User: The target is an Hpt domain-containing protein from Roseobacteraceae, possibly just one domain of it. The binder is an antibody Fv.

Target sequence: MIDWSHVRQLCLEVGAEDFDEVVELFFDEVADTISRIETLTDLSNLAEDMHFLKGSALSLGFSQMSQLCHEGEKAAEKGESDSVDIDAIIESYTLSKQEFLENYRLKLAA

Starting heavy and light chains: VH: QVQLQESGPGLVKPSETLSLTCSVSGASVKLNIWIWIRQPAGKGLEWIGRFFLFMPPVYNPSLRSRVTMSVDTSKNQFSLKLTSVTAADTAVYYCARVKLSSSEGYGGDYWGQGTLVTVSS VL: DIQMTQSPATLSASVGDRVSITCRASQSVDIRLAWYQQKPGKAPKLLIYKASSLQSGVPSRFSGSGSGSEFTLTISSLQPDDFAIYYCQQSTVHTSTFGQGTKVEIK

Predicted structure:
Amino acid sequence: MIDWSHVRQLCLEVGAEDFDEVVELFFDEVADTISRIETLTDLSNLAEDMHFLKGSALSLGFSQMSQLCHEGEKAAEKGESDSVDIDAIIESYTLSKQEFLENYRLKLAA
Amino acid sequence: QVQLQESGPGLVKPSETLSLTCSVSGASVKLNIWIWIRQPAGKGLEWIGRFFLFMPPVYNPSLRSRVTMSVDTSKNQFSLKLTSVTAADTAVYYCARVKLSSSEGYGGDYWGQGTLVTVSS
Amino acid sequence: DIQMTQSPATLSASVGDRVSITCRASQSVDIRLAWYQQKPGKAPKLLIYKASSLQSGVPSRFSGSGSGSEFTLTISSLQPDDFAIYYCQQSTVHTSTFGQGTKVEIK
Repeated sequence: MIDWSHVRQLCLEVGAEDFDEVVELFFDEVADTISRIETLTDLSNLAEDMHFLKGSALSLGFSQMSQLCHEGEKAAEKGESDSVDIDAIIESYTLSKQEFLENYRLKLAA
Repeated sequence: QVQLQESGPGLVKPSETLSLTCSVSGASVKLNIWIWIRQPAGKGLEWIGRFFLFMPPVYNPSLRSRVTMSVDTSKNQFSLKLTSVTAADTAVYYCARVKLSSSEGYGGDYWGQGTLVTVSS
Repeated sequence: DIQMTQSPATLSASVGDRVSITCRASQSVDIRLAWYQQKPGKAPKLLIYKASSLQSGVPSRFSGSGSGSEFTLTISSLQPDDFAIYYCQQSTVHTSTFGQGTKVEIK
């Protein structure tokens, strides 16, 4: 679910002393978009939401979420926004966030 | 104390690229969200975009095709490029730090002094 | 696109007056609204964030109220230092827009 080698590379780029703060800011910034797509009734901006979530997921190594958002972005660009599986994206986010927050300090300590 | 200062050429020819840099002291560019705003003489404020190094940038839709924002962490600076400029791009350009995050809005709490960029033949 | 409309465009008032400026959004922006003061030749100064939260160092005579699509900046007792132009700003995840500004000038 999480590409830990990518997360380790991100940690090297950020610096270990700053990484916890960057992680906190990441989830704070993503949370608004997740909350909005949870209750979304107007799908006209969905491609932009999928693009943002895809890039954010890639940065944290959330490989499954990134793939789901990529598929959603493509569907929305084709005018098929109703076919985007928003619930699957939110579930992948929730599970990936939980796994990441529970494990990243241990995974990066080595 | 956080301080921001814009720098760049004051005069740019039409159809060329406007390039500005914001130098930051008292805060880390990689740990904050940054915005660019512009103001034509005697007119209101126009938001250009926001940037956080580790996430996709967000740009004003009316400018998105011409704007790029970037960061240089080694110099603690972030930058704006605006391509294919016209006289309509003449303005004072400000850089600012976002006070808050997604749930509270993206207001700017520290601003640079502003730099005038004139687009003229 | 979310449009922000301020009213009035110009407000003439005397020192000591209670003044209010309204900002109307074309769609709900929840509480993601900020107010700024700008004096000639200076950068904007943040007054209010999150619709009603007072920025550190801003006098308590400034207050903000509202949510959704209608917001008000109030100055309870206007001081000589308060003659300036005031802007509201909304932010969404897609874009941010400023109101066109309200000039508060001496009567």

Where is the site?

Expert: It is a mostly helical surface, where hydrophobic side chains such as the target's Val22, Leu25, Phe26 and Phe52 lie among acidic ones such as Asp18, Glu29 and Asp32. All structures here, and all judgments of whether binding rises, falls or holds, are computed rather than measured. Numbering is sequential along each chain, with no antibody scheme. Binder residues are marked heavy or light, and unmarked residues are the target's.

User: If we swap in heavy L31D + heavy S102N + light R32T, does the binder hold onto the target any differently?

Expert: Yes, it is predicted to lose much of its hold. Originally, heavy Leu31 rests against Asp18, heavy Ser102 hydrogen-bonds to the Asp28 backbone, and light Arg32 forms a salt bridge with Asp32. The variant has no reliable modelled placement, so its contacts are unknown. Adding a negative charge and removing a positive one plausibly suits this acidic surface poorly.

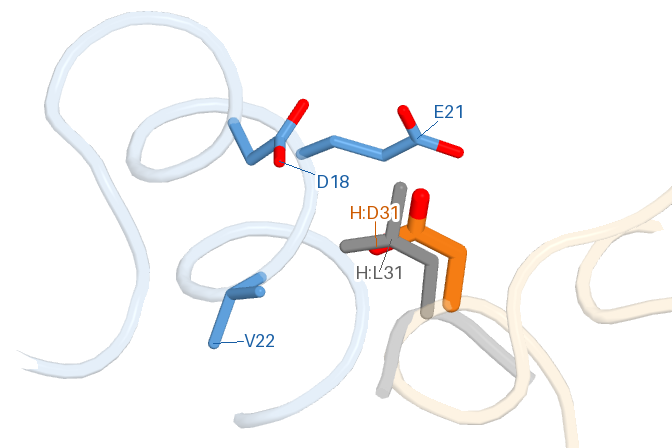
Heavy L31D is overlaid on the earlier pose near Asp18, Glu21 and Val22, with the old side chain gray, the new one orange and target residues blue. Here and below, any dashes link polar atoms that lie close in one sampled model; the text counts only contacts that most of the models share.

User: Does heavy K30A + heavy I33M + heavy S102N compromise recognition of the target?

Expert: Yes, predicted recognition is compromised. Heavy Ala30 cannot make the lysine's hydrogen bond to the Val14 backbone. Heavy Met33 keeps the isoleucine's contact with Glu29 but loses Leu25, and heavy Asn102 gives up the bond to Asp28, only grazing Asp32. Any of these losses could matter.

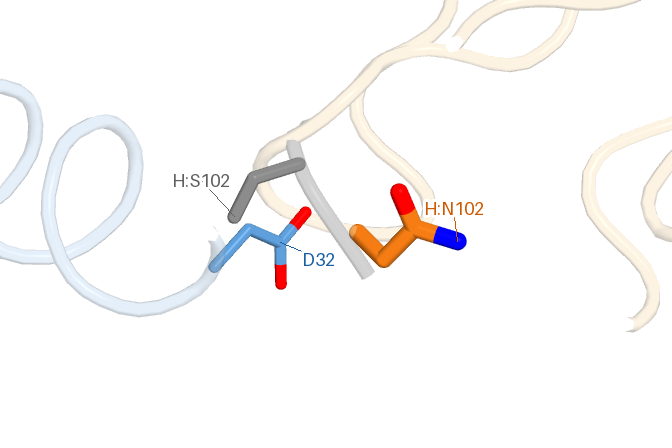
Heavy S102N is shown near Asp32, with the old binder overlaid on the new pose.

User: Is heavy L31W + light H94W bad news for binding?

Expert: Yes, very bad news in the prediction. Heavy Leu31 lies against Asp18, while light His94 touches Arg36 and hydrogen-bonds to Asp49. With two tryptophans, no dependable pose emerges. One or both rings may be too bulky, but there are no new contacts to check that against.

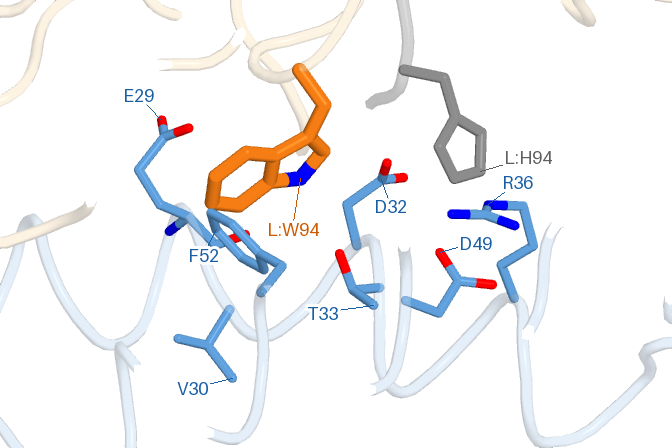
Light H94W is overlaid on the earlier pose near Thr33, Arg36, Asp49 and Phe52.

User: Gain, loss or no change from heavy F54Y + light R32L?

Expert: Essentially no predicted change, so the starting design stays. Heavy Tyr54 sits against Leu10, Val14 and Val22 just as the phenylalanine does, and keeps the backbone hydrogen bond to Ser59. Light Leu32 loses the salt bridge to Asp32, which suggests that this bridge is dispensable here.

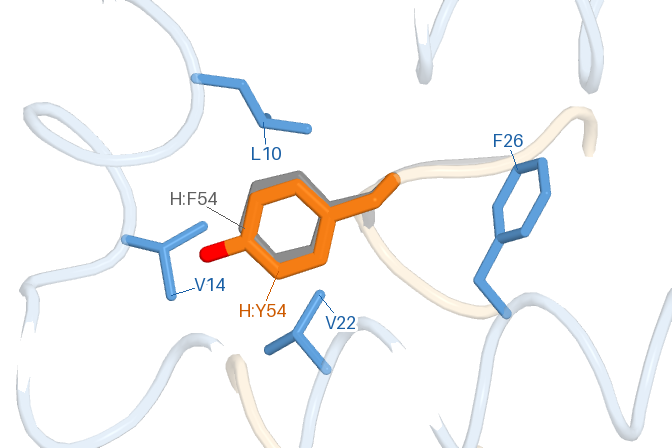
Heavy F54Y is shown with Leu10, Val14, Val22 and Phe26.

User: Is this a worse binder after heavy S103G than the best design so far?

Expert: No, it is predicted to bind about the same, and the mutation is not kept. Serine and glycine at heavy 103 both merely brush Asp28, so the hydroxyl apparently adds little. Elsewhere, heavy Leu100 gains contact with Leu25, heavy Met55 loses Val30, and heavy Glu104 comes near the like-charged Asp32.

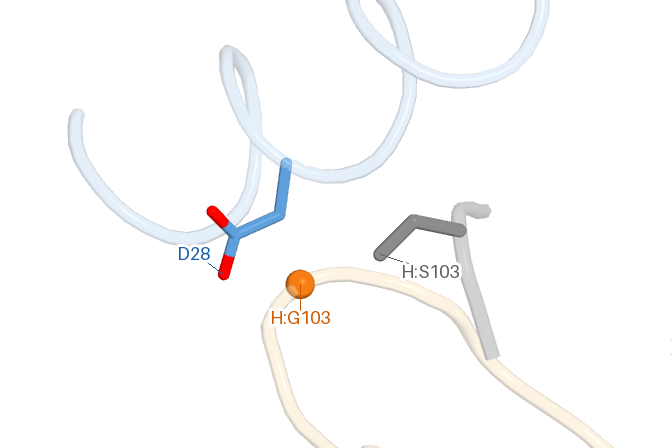
Heavy S103G is shown near Asp28, with the old binder overlaid on the new pose.

User: Claim: the heavy L100R variant is a better binder than the best design so far. Agree or disagree?

Expert: Agree, it is predicted to bind better and becomes the best design so far. The leucine in this third heavy-chain loop has no lasting target contact. Heavy Arg100 lies against Leu25 and forms a salt bridge with Glu21. A long side chain with a positive tip seems well matched to a hydrophobic spot bordered by acids.

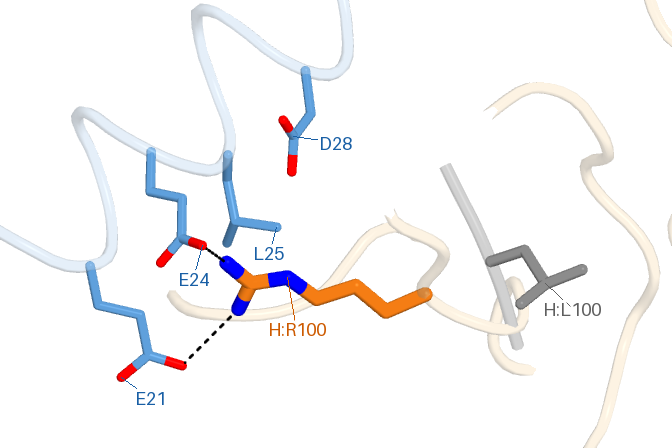
Heavy L100R is shown with Glu21, Glu24, Leu25 and Asp28.

User: With heavy L31F + light R32K added, does the binder hold on any differently?

Expert: Yes, its predicted hold weakens. Heavy Phe31 extends the leucine's contact with Asp18 to Glu21 and Val22, and light Lys32 preserves the bridge to Asp32. Farther away, heavy Arg64 in the framework loses its salt bridge with Glu48. That might contribute, but contacts at the mutated positions do not explain the drop.

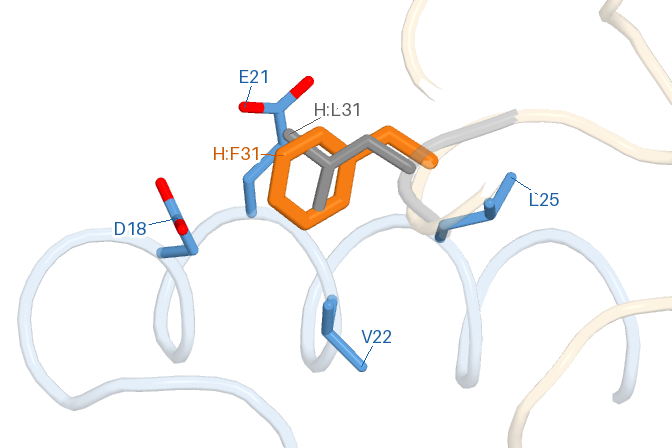
Heavy L31F is shown with Asp18, Glu21, Val22 and Leu25.

User: Does light H94L compromise recognition?

Expert: No, predicted recognition improves, and the mutation joins heavy L100R in the best design so far. The histidine touches Glu48 and Asp49, hydrogen-bonding to the latter. Light Leu94 instead settles against the target's Phe52, and heavy Ile33 regains contact with Leu25. Covering an aromatic ring with a moderately sized hydrophobic group is probably worth more than the lost hydrogen bond.

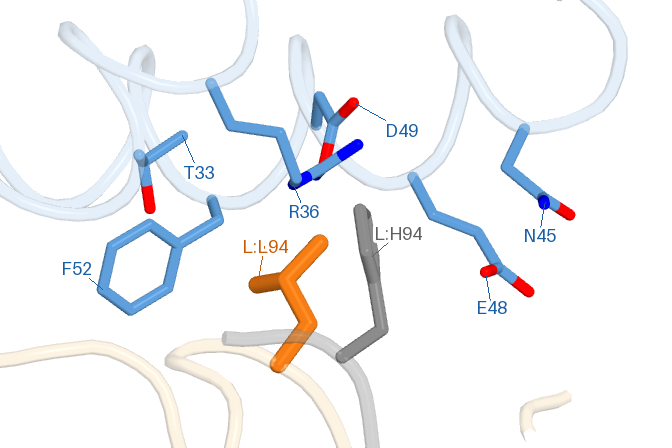
Light H94L is shown with Arg36, Glu48, Asp49 and Phe52.

User: Would heavy N32V + heavy S101P + heavy G105N be bad news for binding?

Expert: Neither good nor bad, as predicted, and none is carried forward. Heavy 32 only skims Leu25 as either residue, and heavy 101 has no stable contact before or after. Heavy Asn105 adds a hydrogen bond to Glu29 that glycine lacks. Such a bond may do little more than replace one with water.

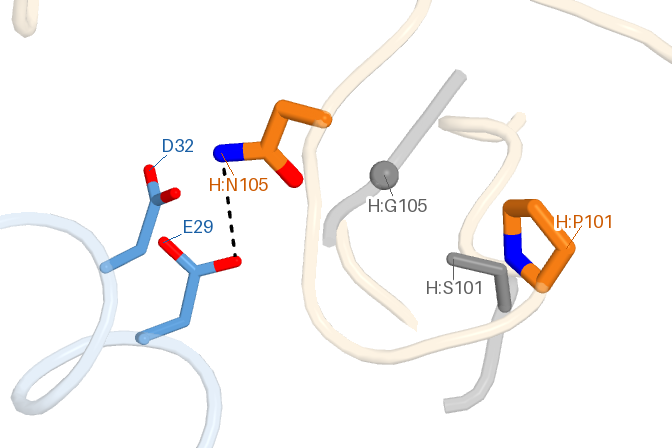
Heavy G105N and heavy S101P are shown with Glu29 and Asp32.

User: Gain, loss or no change from heavy R100V?

Expert: A predicted loss, so the arginine stays. In the current model, heavy Arg100 lies along Leu25 and pairs with Asp28 rather than Glu21. Valine, short and uncharged, keeps neither contact. Together with the original leucine, this suggests that the position needs reach and positive charge, with hydrophobicity alone falling short.

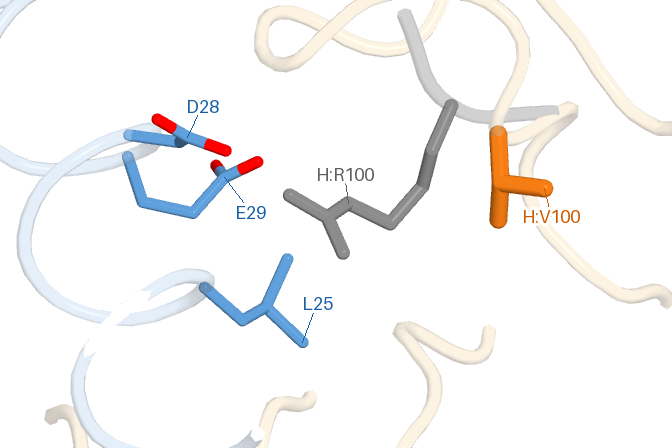
Heavy R100V is shown with Leu25, Asp28 and Glu29.

User: Is the binder worse after heavy R50V + heavy P56L + heavy E104N than the best design so far?

Expert: Yes, it is predicted to bind far worse. Heavy Val50 loses the arginine's salt bridge with Glu29. Heavy Leu56 still touches Gly55 but loses the proline's contact with the target's Phe52. Heavy Asn104 removes a negative charge near Asp32, which ought to be welcome, but any benefit seems outweighed. The three effects cannot be separated.

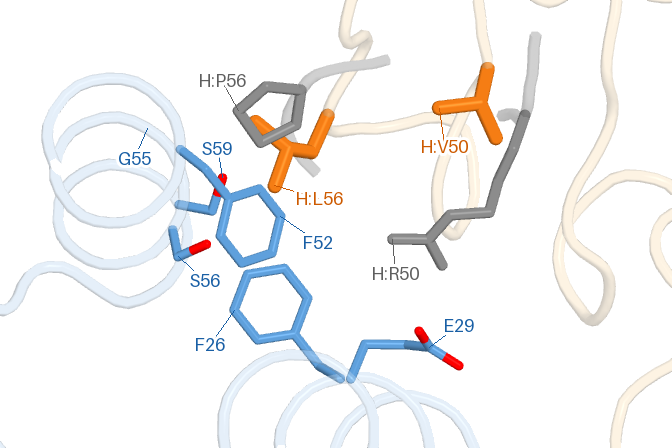
Heavy P56L and heavy R50V are shown with Glu29, Phe52 and Gly55.

User: Claim: heavy F54Y + heavy M55L makes a better binder than the best design so far. Agree or disagree?

Expert: Agree, predicted binding improves, and both mutations are carried forward. Heavy Tyr54 again reproduces the phenylalanine's contacts. Heavy Leu55 keeps the methionine's contacts with Phe26, Glu29 and Phe52 and adds Val30 and Ser56, while heavy Arg100 regains its bridge to Glu21. The branched leucine may fill this largely hydrophobic patch more snugly, though it is not tested alone.

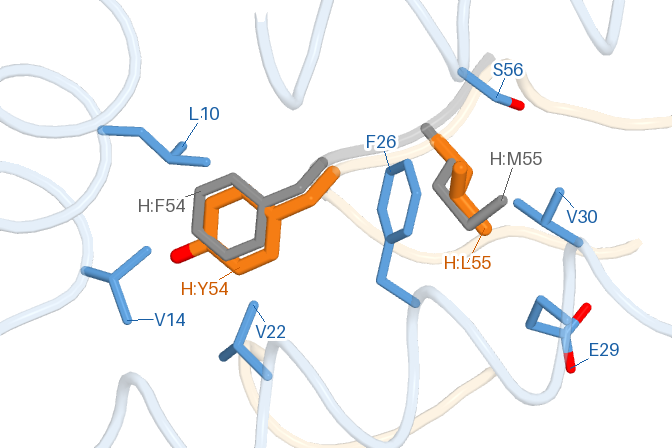
Heavy M55L and heavy F54Y are shown with Leu10, Val14, Val22, Phe26, Val30 and Ser56.

User: If we swap in heavy I33N, does the hold on the target change?

Expert: Not really; the predicted hold is as before, and the isoleucine stays. Heavy Ile33 leans on Glu29, whereas the asparagine hydrogen-bonds to it. One modest interaction apparently substitutes for another.

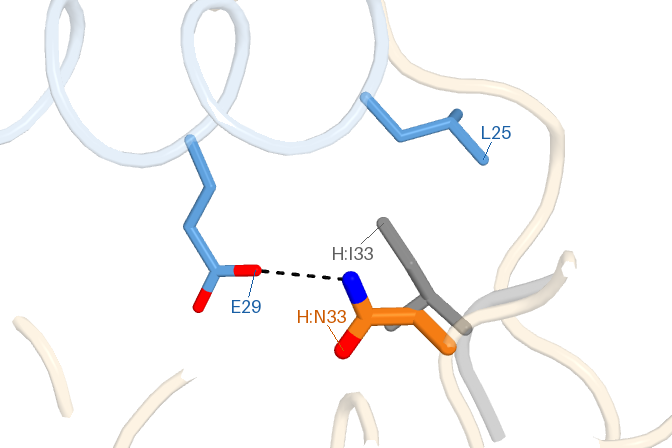
Heavy I33N is shown with Leu25 and Glu29.

User: Does heavy S102T + light T92D compromise recognition?

Expert: No, predicted recognition is about the same, and neither is kept. Heavy 102 now has no persistent target contact as serine or threonine. Light Thr92 has none either, and the aspartate only just reaches Arg36. The opposite charges look suitable but form no salt bridge, which may be why little changes.

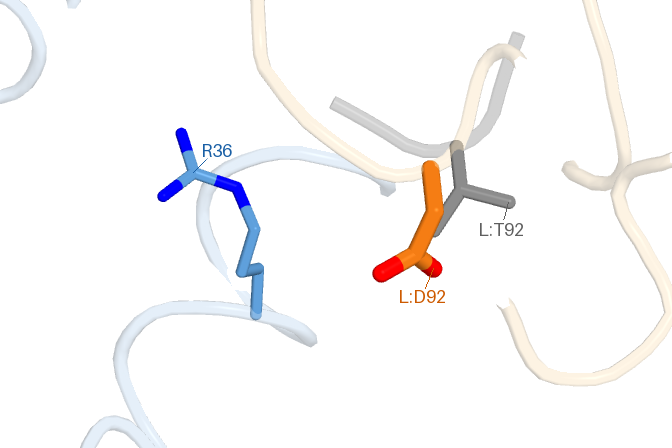
Light T92D is shown with Arg36.

User: Is heavy L31V + heavy N32W + heavy F52W bad news for the binder?

Expert: Yes, predicted binding falls sharply. Heavy Val31 keeps Asp18 but trades Glu21 for Val22, and heavy Trp32 grazes Leu25 as the asparagine does. Heavy Trp52 adds Val22 to the phenylalanine's contacts with Leu25 and Phe26. However, heavy Lys30 loses a salt bridge with Asp18, and heavy Leu55 loses Val30. The larger rings may unsettle neighbouring residues, though no single mutation can be blamed.

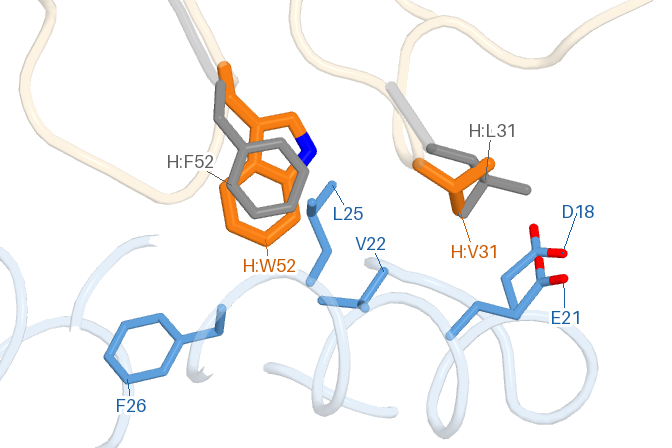
Heavy F52W and heavy L31V are shown with Asp18, Glu21, Val22, Leu25 and Phe26.

User: Gain, loss or no change from heavy L31P + heavy R50L?

Expert: A large predicted loss. Heavy Pro31 gives up the leucine's firm contact with Asp18 and Glu21, only brushing Glu21, Val22 and Leu25. Heavy Leu50 cannot pair with Glu29 as arginine does. The bridges from heavy Lys30 to Asp18 and heavy Arg100 to Glu21 also vanish. Proline may distort the first heavy-chain loop, and weaker charge pairing probably contributes.

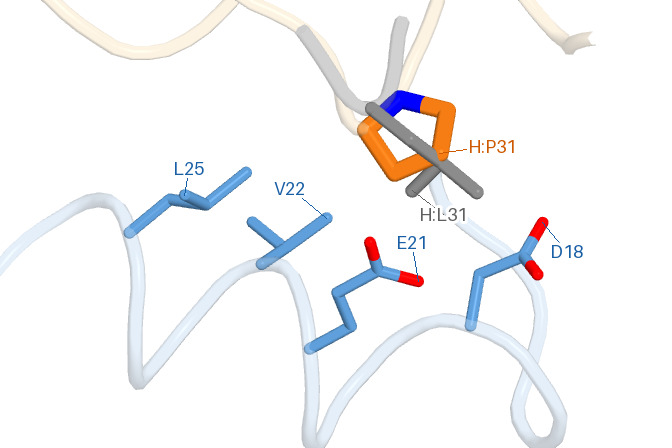
Heavy L31P is shown with Asp18, Glu21, Val22 and Leu25.

User: Is the binder worse after heavy V58S + heavy Y106K + light T92W than the best design so far?

Expert: No, it is predicted to bind better, and all three are kept. Heavy Ser58 gives up the valine's contact with the target's Phe52. Heavy Lys106 bridges both Glu29 and Asp32, where the tyrosine no longer has a stable contact. Light Trp92, unlike threonine, lies against Arg36 and adds a backbone hydrogen bond with it. A positive charge between two acids and a ring beside an arginine are both plausible benefits, but their shares are unknown.

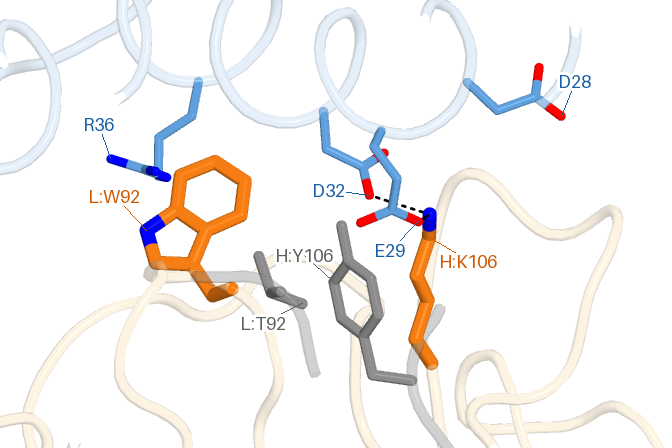
Heavy Y106K and light T92W are shown with Asp28, Glu29, Asp32 and Arg36.

User: Which design is best overall?

Expert: That last variant, which has a confidently modelled interface and is predicted to bind far better than the start. It carries heavy F54Y + M55L + V58S + L100R + Y106K and light T92W + H94L.

Its sequences are: VH: QVQLQESGPGLVKPSETLSLTCSVSGASVKLNIWIWIRQPAGKGLEWIGRFFLYLPPSYNPSLRSRVTMSVDTSKNQFSLKLTSVTAADTAVYYCARVKRSSSEGKGGDYWGQGTLVTVSS VL: DIQMTQSPATLSASVGDRVSITCRASQSVDIRLAWYQQKPGKAPKLLIYKASSLQSGVPSRFSGSGSGSEFTLTISSLQPDDFAIYYCQQSWVLTSTFGQGTKVEIK

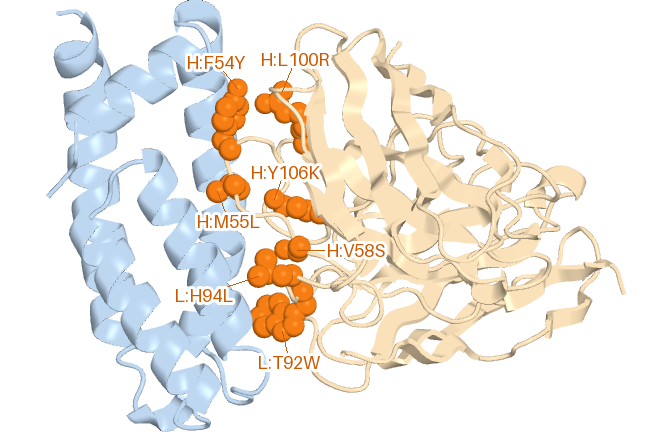
The whole final complex is shown with the target pale blue, the binder pale orange and side chains that differ from the start as orange spheres.

User: What does this target want from a binder?

Expert: The predictions favor hydrophobic packing bordered by positive charge. The second heavy-chain loop supplies much of the packing: heavy Phe52 on Leu25, phenylalanine or tyrosine at heavy 54 on Leu10, Val14 and Val22, and heavy Leu55 and heavy Pro56 around the target's Phe52. Light Leu94 covers that same ring, and light Trp92 lies against Arg36.

Long, positive side chains meet the acids: heavy Lys30 at Asp18, heavy Arg100 at Glu21, heavy Arg50 at Glu29, heavy Lys106 at Glu29 and Asp32, and heavy Arg64 at Glu48. Of the mutations kept, only heavy L100R and light H94L show a predicted gain on their own.

The predictions argue against a short hydrophobic residue at heavy 100. They also discourage replacing heavy Leu31 or heavy Arg50, since every such variant fares worse, though always alongside other mutations. New neutral hydrogen bonds to Glu29 bring no evident gain, and extra bulk or extra contacts do not by themselves improve predicted binding.